Researcher: The target is the bleomycin resistance protein from Ponticaulis: MATPNLPSNDFDRTEAFYGSLGFETRYRDQGWMILKRGDLIIEFFPMKIDPTESWFSVCFRVDDLDKLRADFAKAPVPEELKPAMRFGNIKTEPHGIRLFYLSDPDGSLIRAIDNTYES

The starting minibinder is: SLKYFKMVEETRKKVKKAVDEGKKGEAENYVQQIMSMLTHAEYNVHEDPNDKDAKEDLRLAIEQGKQLKKELPDFLKGLGFERLLKEVEPALYN

How does it sit?

Modeller: Binder helix 2 runs across the target's W55, S57, Y101, L109 and R111. Helix 1 reaches target E53 and W55, and helix 4 meets target R61, P94, R111 and I113. Every structure and binding outcome here is computed, and none is measured.

Researcher: The first swap is Y4->D, in helix 1, where the tyrosine grazes target S54 and W55. Is it favourable or unfavourable?

Modeller: Favourable in the prediction, so it becomes the incumbent, the design to beat. D4 makes no lasting target contact. Binder H46 gains a hydrogen bond to target Y101 while some packing elsewhere disappears, leaving no clear explanation.

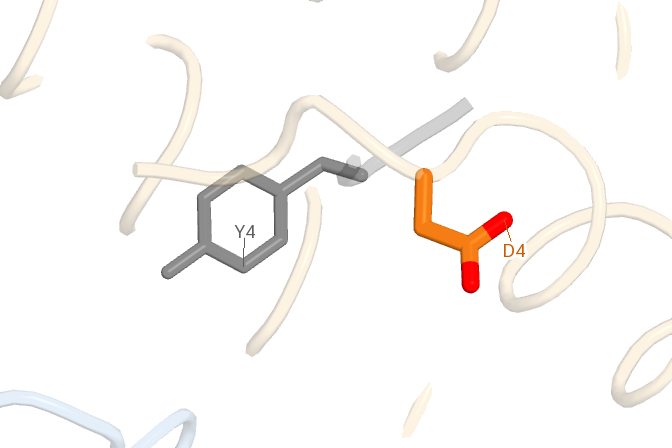
Y4->D, with no target residue near enough to draw; close-ups show old side chains in gray, new ones in orange and target residues in blue. Only one of the repeated predictions is pictured each time, with dashes for its possible hydrogen bonds; the text counts only contacts that most of the models share.

Researcher: Binder E42, in helix 2, hydrogen-bonds to target Y101 and forms a salt bridge with R111. Before I order E42->W, does it hurt binding?

Modeller: Yes, predicted binding suffers badly. No reliable pose emerges. A bulky, neutral indole probably cannot replace the carboxylate's pairing.

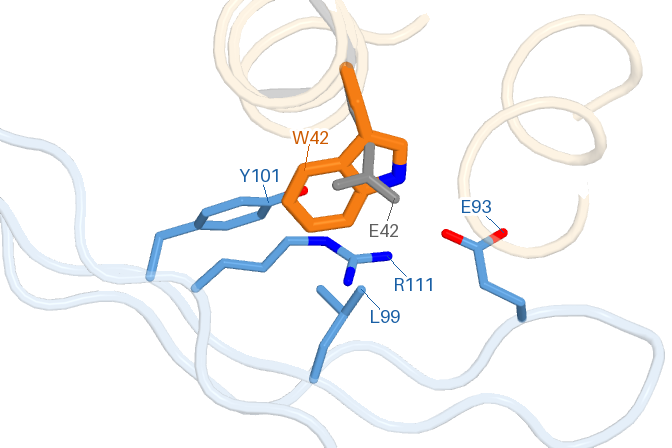
E42->W beside target E93, Y101 and R111.

Researcher: Binder A91, in helix 4, only brushes target E93. Is A91->H harmful or helpful?

Modeller: Very harmful, by the prediction. Histidine packs against target E93, but binder H46 loses its bond to target Y101, and S36 its packing on target W55. The larger side chain may nudge helix 2 out of place.

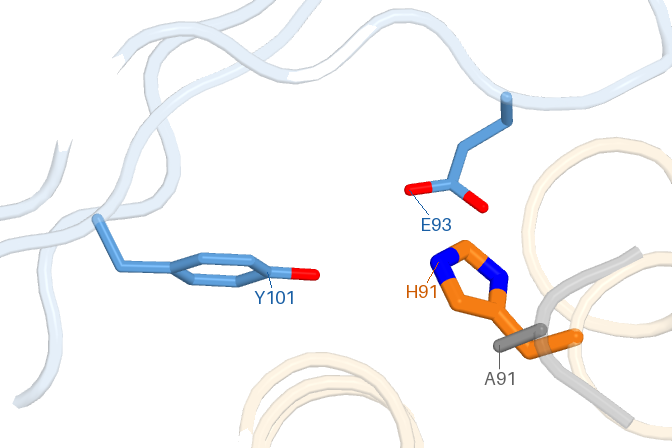
A91->H beside target E93 and Y101.

Researcher: Binder E87, in helix 4, forms salt bridges with target R61 and R111 and rests against I97 and I113. With E87->S, is the binder less sticky?

Modeller: Yes, it is predicted to be far less sticky, and its placement is uncertain. Serine is presumably too short, and lacks the charge, to hold both arginines.

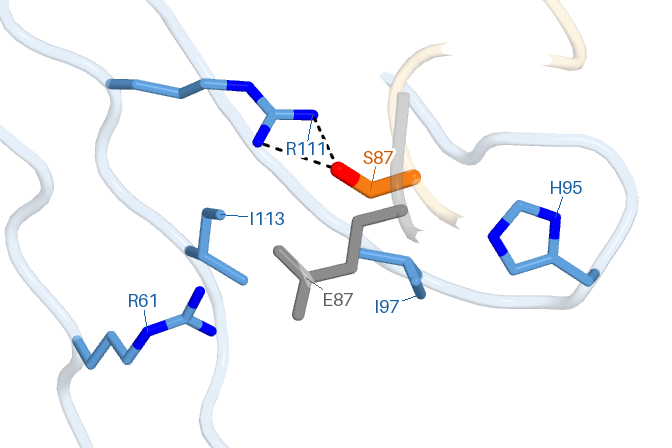
E87->S near target R61, R111 and I113.

Researcher: Next, M7->Q changes a helix 1 residue lying against target W55, and E87->K changes that same bridging glutamate. Does the binder attach better?

Modeller: No, it is expected to attach much less well, with no dependable pose. Lysine facing two arginines is a likely culprit, though the effect of M7->Q cannot be separated.

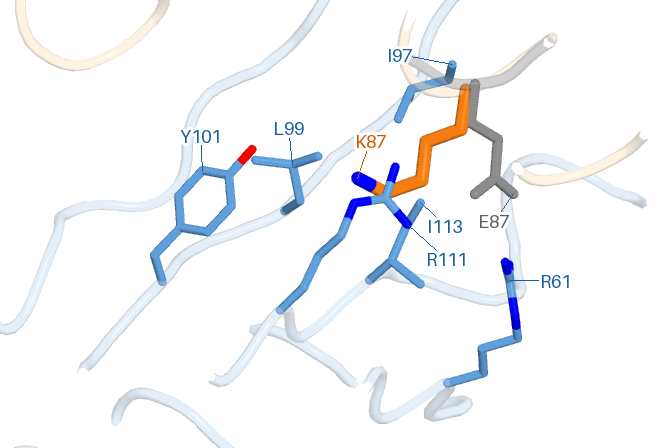
E87->K near target R61 and R111.

Researcher: Binder H40, in helix 2, packs against target W55 and L109 and hydrogen-bonds to the F56 backbone. Is H40->N favourable or unfavourable?

Modeller: Unfavourable, as modelled. Asparagine still touches target W55 and bonds to its backbone instead, but misses L109. Binder E87 also leaves target I113. The reduced packing may be the cost on this incumbent.

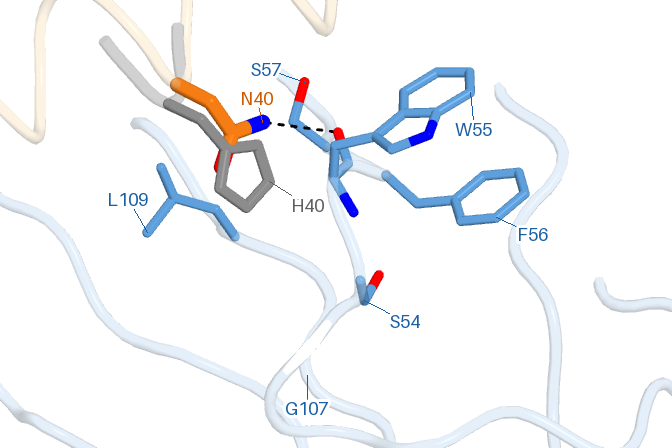
H40->N among target W55, F56 and L109.

Researcher: Binder P90, in helix 4, skims target E93 and H95. Would P90->V hurt binding?

Modeller: No, it is predicted to help, and joins Y4->D in the incumbent. Valine nestles against target E93, P94 and I97, while binder N94 gains contact with target E93. A branched, nonpolar side chain seems to suit this patch, and removing proline may also steady the helix.

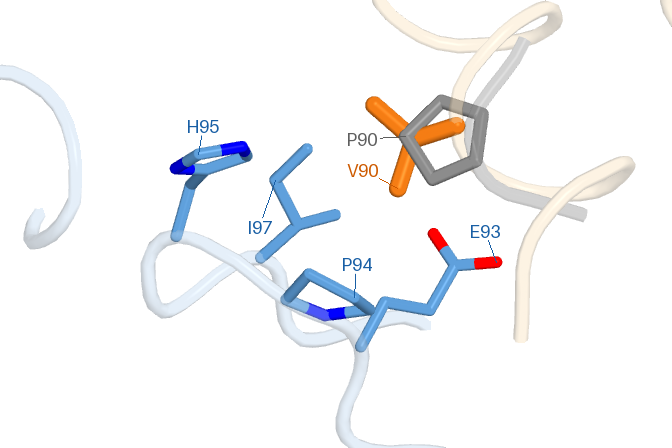
P90->V against target E93, P94 and I97.

Researcher: Binder E87 now hydrogen-bonds to target Y117 as well as bridging the arginines. Is E87->P harmful or helpful?

Modeller: Severely harmful, the prediction suggests, with no trustworthy pose. Proline may distort the helix, but the common thread with serine and lysine is the missing negative charge.

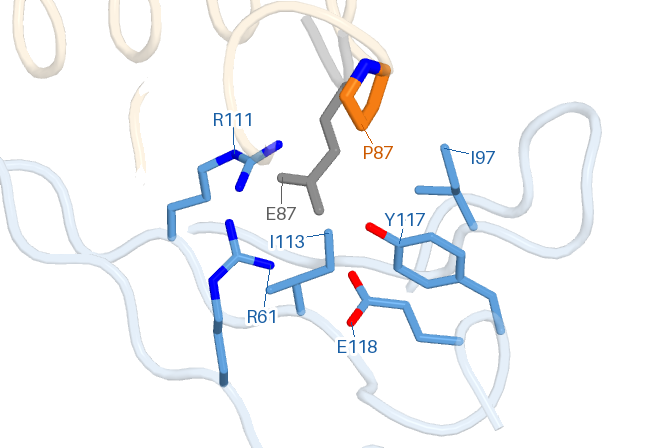
E87->P near target R61, R111 and Y117.

Researcher: Binder S36, in helix 2, sits against target W55 and F56 and hydrogen-bonds to S57. Does S36->K make the binder less sticky?

Modeller: Yes, far less in the model. The binder takes a different pose, with lysine near target R86, Y101 and L109 and bonded to S103. The original snug site probably has no room for it.

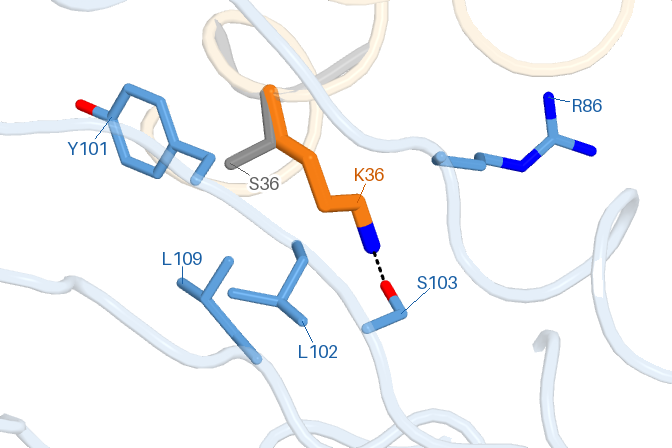
S36->K with target R86, Y101, S103 and L109.

Researcher: Binder V90 covers target E93, P94 and I97. After V90->N, does the binder attach better?

Modeller: No, predicted attachment is much poorer. The pose changes and asparagine finds no stable partner. A polar amide seems a poor substitute for nonpolar packing here.

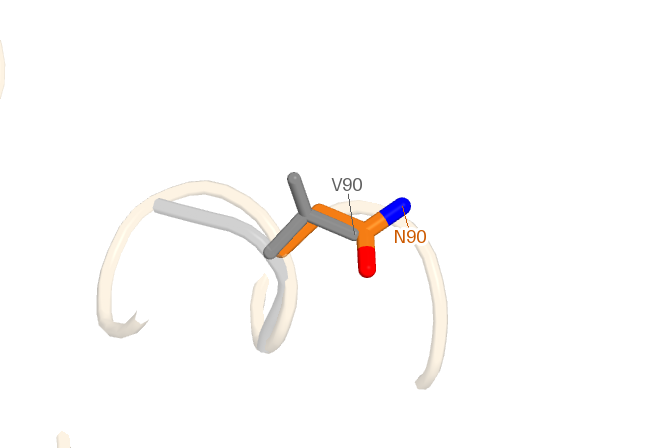
V90->N, with no target residue near enough to draw.

Researcher: Binder A91 grazes target E93, and binder N94, in the closing loop, hydrogen-bonds to it. Are A91->R and N94->R together favourable or unfavourable?

Modeller: Strongly unfavourable in the prediction, with no convincing pose, although arginine might seem to suit a glutamate. Crowding at binder position 91 would fit the histidine result, but either swap could be responsible.

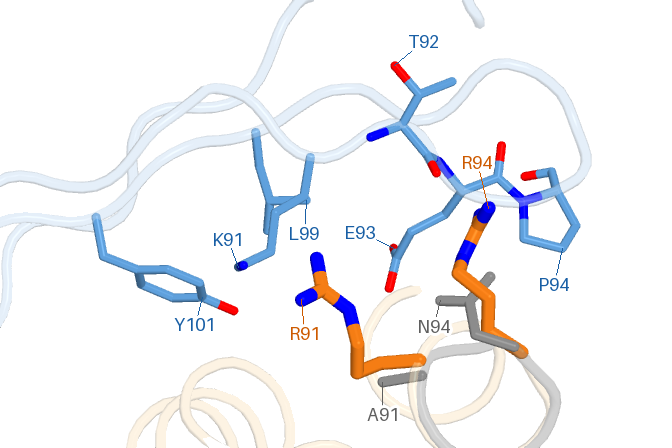
A91->R and N94->R near target K91, E93 and P94.

Researcher: In helix 2, T39 contacts target S57 and R111, while H46 contacts target K91 and L99 and hydrogen-bonds to E93 and Y101. Would T39->D with H46->D hurt binding?

Modeller: Yes, computed binding suffers greatly, and no pose is reliable. Target E93 may repel D46, and burying D39 could be costly. This round cannot distinguish the two.

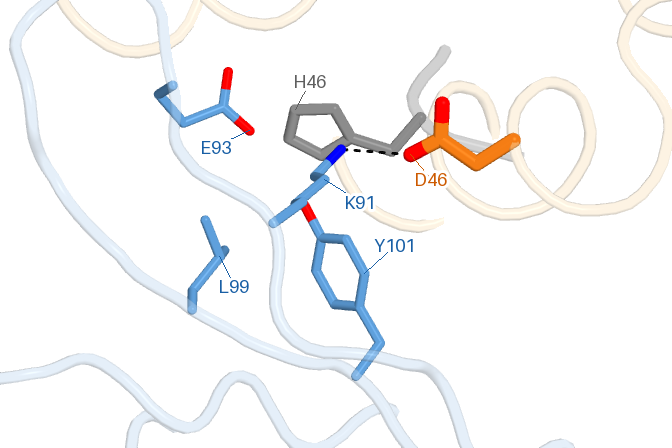
H46->D near target K91, E93 and Y101.

Researcher: In helix 1, K3 now barely reaches target E53, and D4 has no regular contact. Are K3->R and D4->Y together harmful or helpful?

Modeller: Helpful, according to the prediction, so both enter the incumbent. Arginine forms a salt bridge with target E53 and hydrogen-bonds to its backbone, while the restored tyrosine just brushes target S54 and W55. Arginine's reach and multiple donors are a plausible cause, but neither swap is tested alone.

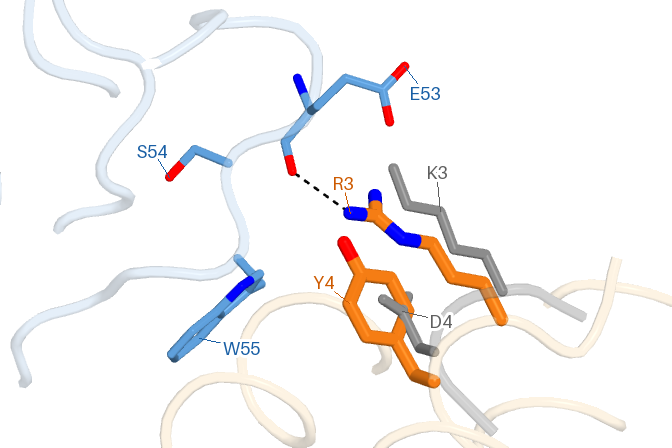
K3->R and D4->Y beside target E53, S54 and W55.

Researcher: Y4->L replaces that lightly touching tyrosine, and E42->Q replaces the glutamate paired with target Y101 and R111. Is the binder less sticky?

Modeller: Yes, much less, as predicted. Leucine makes no persistent contact. Glutamine keeps the bond to target Y101 but loses the R111 salt bridge, and binder R3, E87 and V90 each shed a contact. Lost charge would also fit E42->W, though Y4->L may contribute.

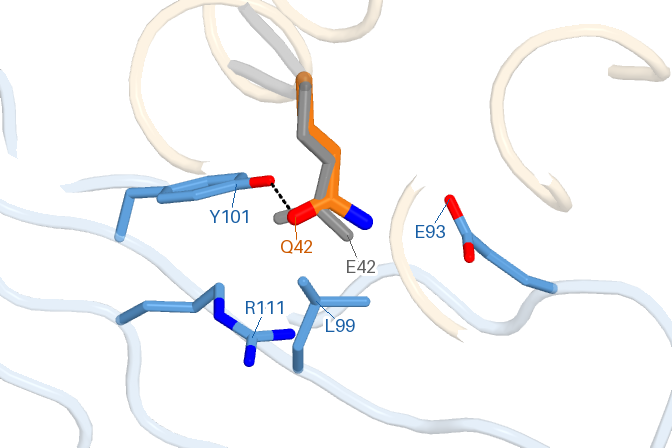
E42->Q beside target E93, Y101 and R111.

Researcher: In helix 2, M37 lies against target W55, and T39 against target S57 and R111. After M37->I and T39->V, does the binder attach better?

Modeller: No, it is modelled to attach about as before, so the incumbent stays. Both keep their contacts, and valine adds target L109. Similar size probably preserves the fit.

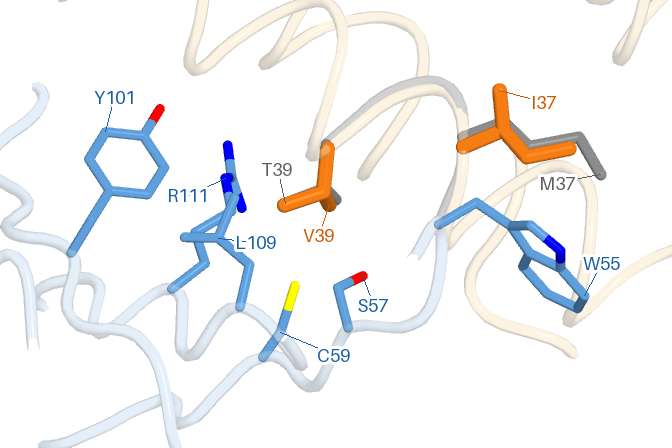
M37->I and T39->V near target W55, S57, L109 and R111.

Researcher: Binder H40 still touches target W55 and L109 and bonds to the F56 backbone. On the present incumbent, is H40->N favourable or unfavourable?

Modeller: Neither; the prediction looks neutral, and histidine stays. Asparagine again bonds to the target W55 backbone and misses L109. Those contacts do not explain the milder outcome, so the earlier penalty may depend on the surrounding design.

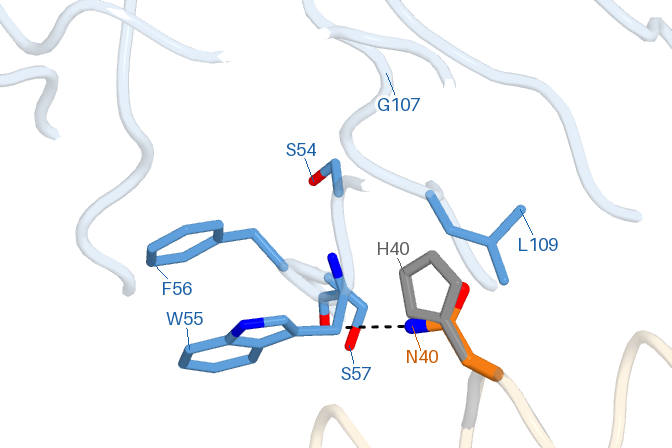
H40->N among target W55, F56 and L109.

Researcher: Which design is best overall?

Modeller: The one carrying K3->R and P90->V, with Y4 restored. It is predicted to bind far better than the start, with a confidently modelled interface. Its sequence is: SLRYFKMVEETRKKVKKAVDEGKKGEAENYVQQIMSMLTHAEYNVHEDPNDKDAKEDLRLAIEQGKQLKKELPDFLKGLGFERLLKEVEVALYN

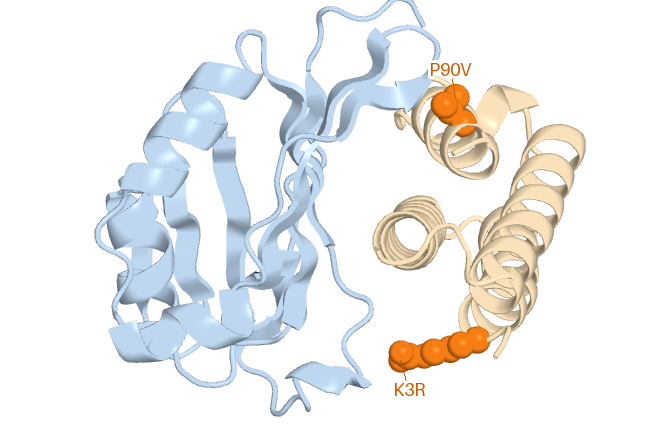
The final complex, with the target pale blue, the binder pale orange and side chains that differ from the start as orange spheres.

Researcher: What does this target want from a binder?

Modeller: The predictions favour glutamate at binder position 87, facing target R61 and R111, and probably at 42, facing Y101 and R111. They favour valine at binder 90 against target P94 and I97, and apparently arginine at 3 for target E53.

Target W55 is surrounded by binder M7, Q33, S36, M37 and H40, and binder Y43 and H46 cover target Y101. Small residues look safest at binder 36 and 91, and histidine at 40. Isoleucine at 37 with valine at 39 is tolerated, and position 4 shows no clear preference.

The predictions argue against removing either glutamate's charge, adding bulk at binder 36 or 91, putting a polar amide at 90, or placing aspartates at both 39 and 46.